Engineer: The target is a LuxR family transcriptional regulator from Betaproteobacteria: MEAKHPRAKMANPSNQTHRVTLRQLCNLGLPAPILLPSLLPAIRALVPSSHAAFFYCDASGNMTNIYAERMLPPEAMALYYERYYRDDKVAFSKAYLGRVNSHEPVSRKTVTSAEQETGYYRDVLSVLDAEHVLYGIVRSPHNGHEALGQLSLYRGRDESAFTTQDAAALKDVLHYLSSALVNDPQAVLRSPTEQTAEEAMAVLAEDGEVMFADEAWSRMVRMARGEAISPGNARDEPRAIAAFIQGVLKAARASKRALHWVESPWGRFVFRHHDLDAAGTTKRLVAGTTAKATALVLSRLANESVRLTEGAAKLDLSSQQREVALMIALGLTNAEIGEKLGVSVNTAGYHVKQVFAKLNVHERGEVAQLLRAA

The starting minibinder is: MSKEEKRKFMEDFLEFHKSNFGEDDEDYKEYAKLFEEDPEALFKLINERYGFFGGFFGFYNYD

Folding the sequences together gives this model.
């Protein structure tokens, strides 16, 4: 007699599911800075890679903003600005403009043996583990098709080089990013949720110096500060970041709940602080000095529509059922769902019932709750 | 790249260099003079000098 518990289905999303999720994210009508933290992982699921970046660029090939999943640690960044910044800025623009003025949107490269022997490789590329790159120019969908920037996917030294198939896969999805990047930056959706999308922590010494930090700390602080991050203003950034953190600490300490929140183009952020004393005994501390530190926790709050989209991808539903579940959670009527699917309202109602049955829910509000929890 | 594509690339590159480092920059003056005298030589020079450096995340030569 077989056990009454059903066997668990494989939960891993298919390439079709990843492609649908990417399309859905890009069609939410949200500004690109809100989407990029979710877009890059979705693209990396389609084209396996260890990390990615998007470089906003103007017509002259200047980076005007950047979102990179991996950043150099502070000491490596300082060395970069000292030794490589000027030439690297020119080389980036040269490579970017060369691609923009070519009609091939995607290219790939692996670091050569000669390049591995350079200081640039040692101090920059190996630290980022950027041995292989696959990148593409993202262009406006409108007249002129001007270049908007560059998407870059990276693999490390222990991974295989990108293939022609990888390049073709990236080429097939670049146009989704085109739509997302031209969304109105003033297109305002509902307020962020109280749910955390990402969190990072640093421990600061009494003088404000970072003693310890998560890998994501530097990136998340830059996002919270909100100024455009570009090579043109990057040299002064460490000083600007330190001043920003001091202002945050002052505001958080004045708060009754030891927190301070900030809005930026990248979303809503909450800083929470905890003042720390040396808890045990050490000979130095007993001798009349107290080591003090501050733990500073930074949370990026989730966008509701992004959270629902990502939640739908995790449920055991068909690709169409995930689209229907998302539309229900976003508040679309059966008629609106039918219009989106190119079917009658009655056929849309059938799909809604199928989703309710599969999720074991009885009303539309329950669908949204499940997607948020997934 | 076509001859027209190479020319546009070099014009864009010169404008990038001027806007970032100024008209008095020694490299800019060299590139601007070479562009007037021998554009193919400038194209070759740019590719040779900057072919390895590509930025944080985009350091590659383009044909």
């Amino acid at each position: 007699m077989e056990a009454k518990h059903p066997r668990a289905k494989m939960a891993n999303p298919s390439n079709q599911t990843h492609r649908v999720t990417l399309r859905q994210l890009c069609n939410l009508g949200l500004p690109a800075p809100i989407l990029l933290p979710s877009l890059l992982p979705a693209i990396r699921a389609l084209v396996p890679s260890s990390h990615a970046a998007f470089f906003y660029c103007d017509a002259s090939g200047n980076m005007t903003n950047i979102y990179a999943e991996r950043m150099l640690p502070p000491e490596a960044m300082a060395l970069y600005y000292e030794r490589y910044y000027r030439d690297d800025k020119v080389a980036f623009s040269k490579a970017y403009l060369g691609r923009v003025n070519s009609h091939e949107p995607v290219s790939r490269k692996t670091v050569t043996s000669a390049e591995q022997e350079t200081g640039y490789y040692r101090d920059v590329l190996s630290v980022l583990d950027a041995e292989h790159v696959l990148y593409g120019i993202v262009r406006s969908p409108h007249n002129g098709h001007e270049a908007l920037g560059q998407l870059s996917l990276y693999r490390g030294r222990d991974e295989s080089a990108f293939t022609t198939q990888d390049a073709a896969a990236l080429k097939d999805v670049l146009h989704y990013l085109s739509s997302a990047l031209v969304n109105d930056p003033q297109a305002v959706l509902r307020s962020p949720t109280e749910q955390t999308a990402e969190e990072a922590m640093a421990v600061l010494a009494e003088d404000g110096e970072v003693m310890f930090a998560d890998e994501a700390w530097s990136r998340m602080v830059r996002m919270a500060r909100g100024e455009a991050i570009s090579p043109g203003n990057a040299r002064d950034e460490p000083r600007a970041i330190a001043a920003f953190i001091q202002g945050v600490l002052k505001a958080a300490r004045a708060s009754k709940r030891a927190l301070h929140w900030v809005e930026s183009p990248w979303g809503r952020f909450v800083f929470r602080h905890h003042d720390l004393d040396a808890a045990g005994t050490t000979k130095r501390l007993v001798a009349g000095t107290t080591a003090k530190a501050t733990a500073l926790v930074l949370s990026r709050l989730a966008n509701e529509s992004v959270r629902l989209t990502e939640g739908a991808a995790k449920l055991d539903l068909s690709s169409q059922q995930r689209e229907v579940a998302l539309m229900i959670a976003l508040g679309l009527t059966n008629a609106e769902i039918g219009e989106k699917l190119g079917v009658s309202v009655n056929t849309a109602g059938y799909h809604v019932k199928q989703v309710f049955a599969k999720l074991n829910v009885h009303e539309r509000g329950e669908v949204a709750q499940l997607l948020r929890a997934a | 790249m076509s001859k027209e594509e190479k020319r546009k690339f070099m014009e864009d590159f010169l404008e990038f260099h001027k806007s970032n480092f100024g008209e008095d920059d020694e490299d800019y003056k060299e590139y601007a003079k070479l562009f007037e005298e021998d554009p193919e030589a400038l194209f070759k020079l740019i590719n040779e000098r900057y072919g390895f450096f590509g930025g944080f995340f985009g350091f590659y030569n383009y044909d």

Analyst: All structures and binding outcomes here are computational predictions, and none has been measured.

Engineer: What do the binder edits G55M, F57M and F59S do?

Analyst: They are predicted to improve binding, and this becomes the template, the design that later edits build on. Loop residue 57 trades the target's F55, I66 and L128 for M63, Y85, D88 and F92, perhaps helped by methionine's flexibility. M55 keeps a backbone hydrogen bond to target Y120, while S59 exchanges phenylalanine's packing for a hydrogen bond to target A91's backbone.

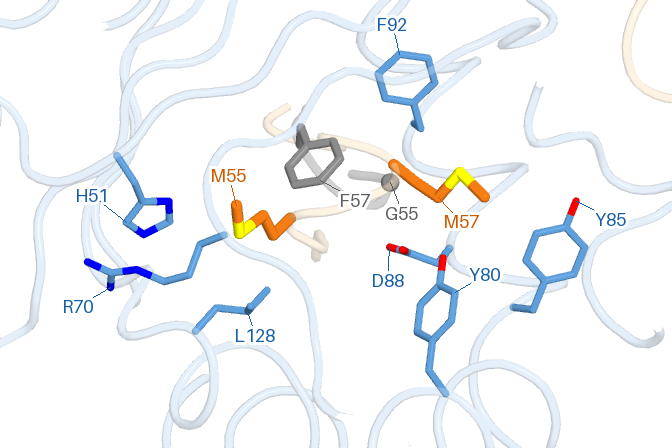
F57M and G55M near target Y85, D88 and F92, with old side chains gray, new ones orange and target residues blue. Each close-up shows one of several predicted models, with close polar atoms joined by dashes; some don't hold up in repeat predictions, and the text doesn't count them.

Engineer: And K8S with M57D?

Analyst: The pair is predicted to impair binding severely, with no reliable placement of the binder, so the template stays. Aspartate plausibly suits M57's largely hydrophobic site poorly, especially beside the target's acidic D88, though K8's contact with target N101 is also at stake.

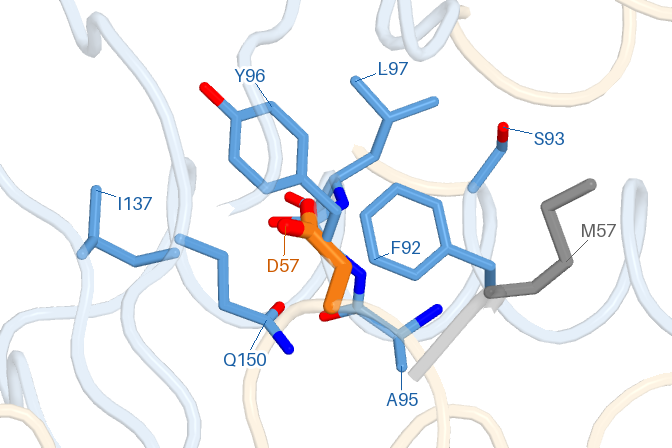
M57D overlaid near target F92, A95 and Y96.

Engineer: How about K8S, G58S and S59Y?

Analyst: These are predicted to destabilize the complex greatly and are dropped. The template's G58 only grazes target A95 and Q150, and S59 sits against A91. Larger residues might crowd the loop, but no dependable pose emerges to show it.

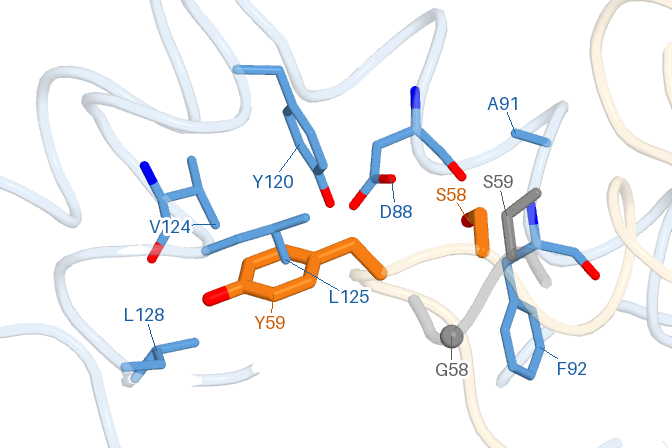
S59Y and G58S overlaid near target D88, A91 and F92.

Engineer: What of H17Y, M57F and S59L?

Analyst: They are predicted to diminish binding, so none is kept. In a shifted pose, Y17 on the first helix gains a hydrogen bond to target R86. However, F57 leaves methionine's site for the target's L125, L128, A130 and Y154, and leucine cannot make serine's side-chain hydrogen bond.

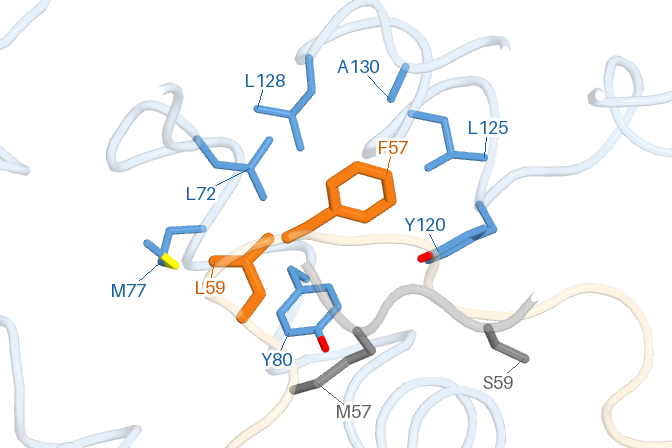
M57F and S59L near target L125, L128 and A130.

Engineer: D12L and H17M, both in the first helix?

Analyst: This trial is predicted to boost binding and supplies the new template. L12 still rests on target L97, although the hydrogen bond to N101 goes, and M17 still meets target V90. Nonpolar side chains probably match these hydrophobic partners better.

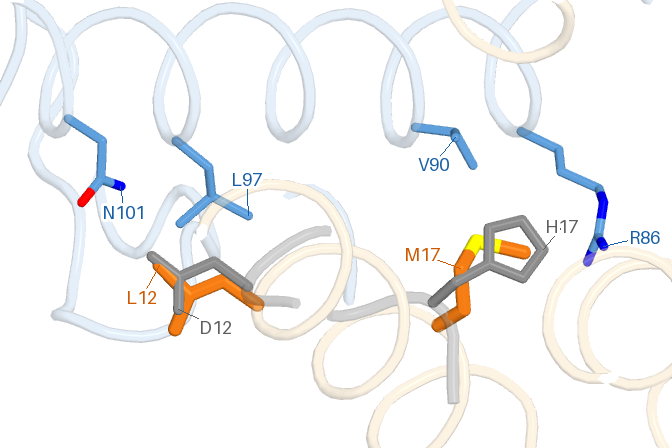
D12L and H17M beside target V90, L97 and N101.

Engineer: What happens with Y50F, F52H and Y60I?

Analyst: Binding is predicted to be impaired, and the template stands. F50, in the third helix, retains tyrosine's partners. In the loop, H52 loses target Y120 and L125, while I60 gives up both a backbone hydrogen bond to target K94 and packing against A95 and Y135. Either loss could matter.

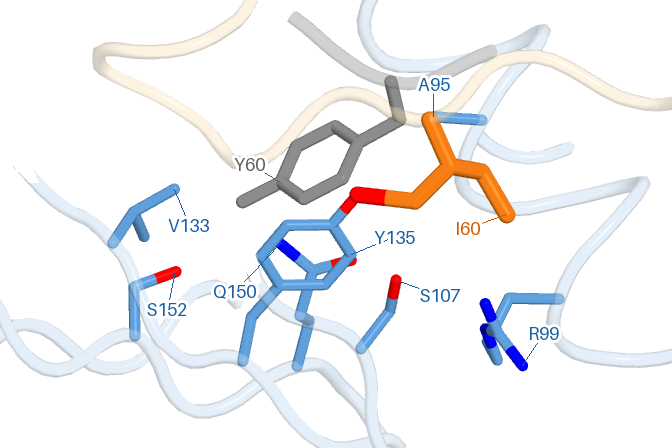
Y60I near target A95, V133 and Y135.

Engineer: And Y50F with F21A and Y60H?

Analyst: That set is predicted to diminish binding sharply and is discarded, with no trustworthy pose. Alanine removes the first-helix ring that covers target R86 and V90, a plausible cost that cannot be separated from the other edits.

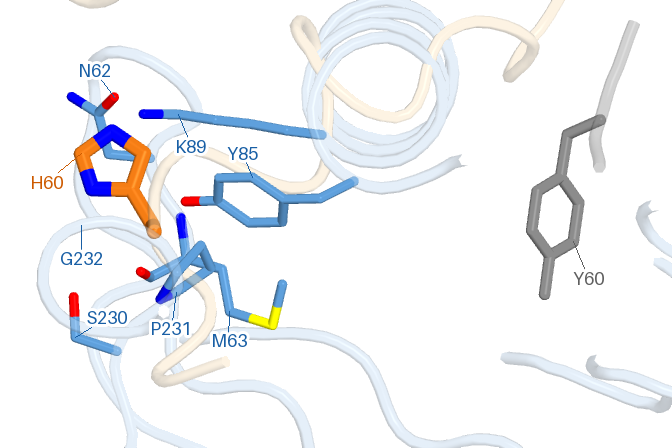
Y60H overlaid near target N62, M63 and Y85.

Engineer: How do E5A, F13N and G54L fare?

Analyst: They are predicted to destabilize the complex badly, leaving the pose uncertain and the template unchanged. E5 is peripheral, but F13 packs against target V90 and K94, which polar asparagine may cover poorly. G54's backbone bonds to target D88, possibly in a conformation that favors glycine.

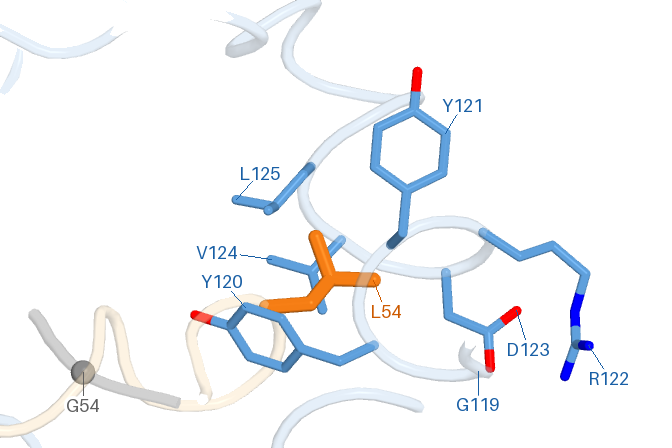
G54L overlaid near target Y120, V124 and L125.

Engineer: What about F9S and F21W?

Analyst: Together they are predicted to impair binding heavily and are not retained. W21 adds target K89 to R86 and V90, but S9 merely brushes the target where phenylalanine lay across K94, L97 and G98. Binder Y50 also loses target K94. Reduced hydrophobic cover is a likely cause, though tryptophan's bulk may contribute.

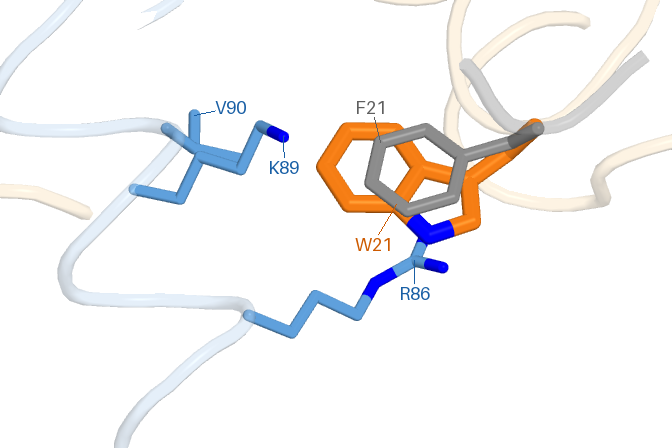
F21W beside target R86, K89 and V90.

Engineer: E5S with K8H?

Analyst: This is predicted to diminish binding greatly, with no credible pose, so the template holds. Both original residues only skim target N101, and the contacts don't explain the result.

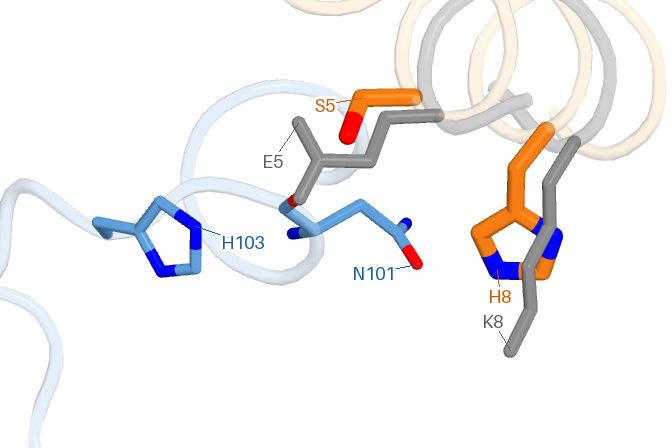
K8H and E5S overlaid near target N101 and H103.

Engineer: And K8S with Y60A?

Analyst: These are predicted to stabilize the complex and enter the template. S8 remains marginal, while A60 keeps the backbone bond to target K94 without tyrosine's packing. No new contact explains the gain, but the ring is evidently dispensable, and K8S alone seems unlikely to explain the earlier setbacks.

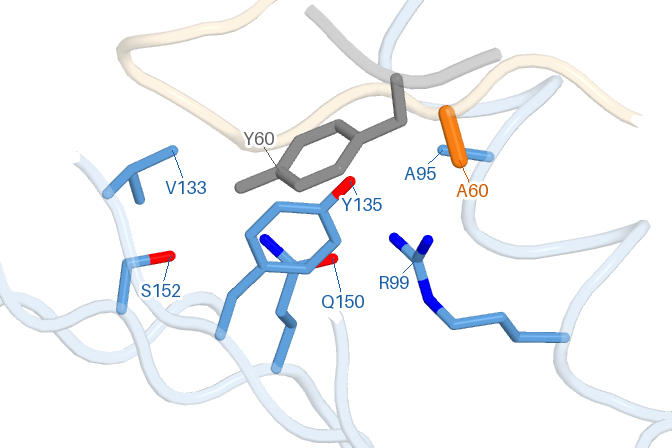
Y60A near target A95, V133 and Y135.

Engineer: What do F16H, G54A and G58L do?

Analyst: They are predicted to impair binding drastically and are set aside. Histidine is more polar than the ring lying on target K89, V90 and S93, and replacing two glycines may restrict the loop. With the pose unresolved, both explanations are tentative.

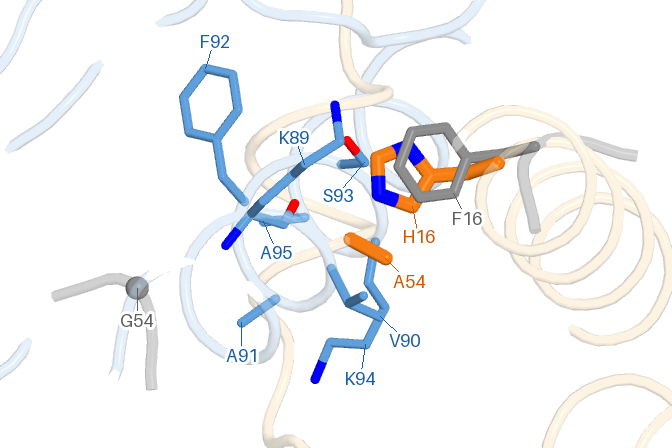
F16H and G54A overlaid near target K89, V90 and S93.

Engineer: How about G51A, F52P and S59Y?

Analyst: The combination is predicted to improve binding and becomes the template. The pose shifts: A51 gains a backbone hydrogen bond to target K109, while P52 retains only E115 of phenylalanine's partners. Y59 packs against target I229 and bonds through its backbone to Y81. Alanine and proline may steady a different loop shape. S59Y also appeared in a disfavored set, so its effect may depend on its neighbors.

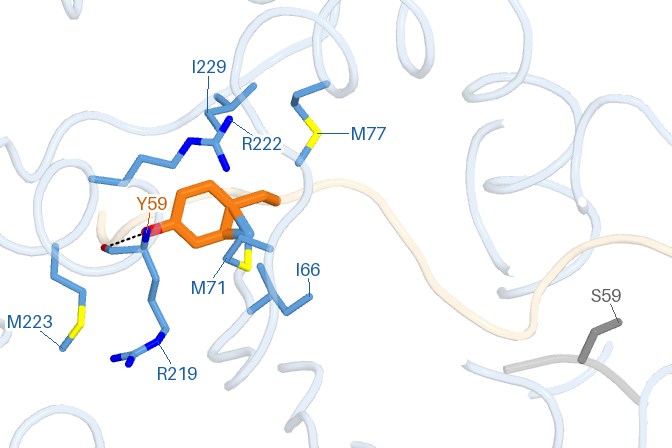
S59Y near target M77, M223 and I229.

Engineer: And G58I with A60I?

Analyst: The pair is predicted to destabilize the complex and is left out. The isoleucines reach target L72 and M71, but the backbone bond from 58 to target Y80 disappears, as does 60's packing on I229. Branched side chains may distort this loop.

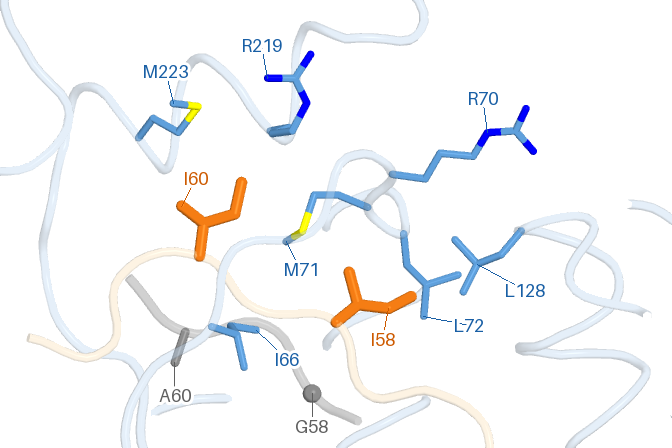
G58I and A60I near target M71 and L72.

Engineer: Which design is best overall, and what does this target want?

Analyst: The template completed by G51A, F52P and S59Y, predicted to bind far better than the start: MSKEEKRSFMELFLEFMKSNFGEDDEDYKEYAKLFEEDPEALFKLINERYAPFGMFMGYANYD

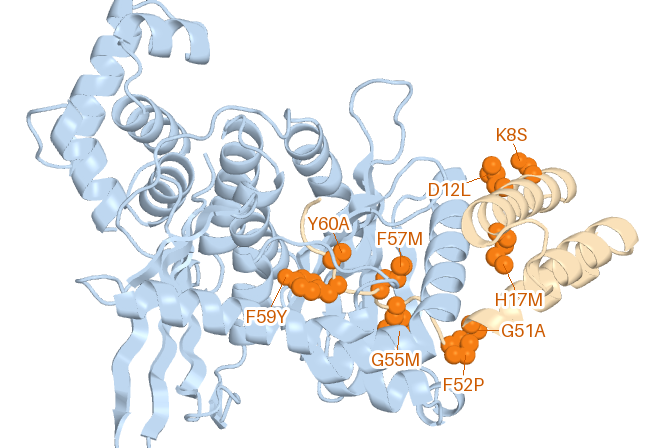
The final complex, with the target pale blue, the binder pale orange and side chains that differ from the start as orange spheres.

Analyst: The predictions favor hydrophobic cover along the target helix from R86 to G98, supplied by binder F9, F13, F16, F21 and Y50, with nonpolar residues at 12 and 17. Polar contacts flank it: binder D25 and D27 form salt bridges with target R86, N20 bonds to target N62 and K89, and N47 to target K94.

In the loop, they favor methionines at 55, against target V111, L125 and V133, and at 57, against target M63, Y85 and F92. Binder Y59 and A60 meet target I229 in the pose adopted with A51 and P52.

They argue against small or polar replacements for the first helix's phenylalanines, a negative charge at 57, and side chains at G54 or G58. Every trial combined edits, so these preferences for individual positions remain inferences.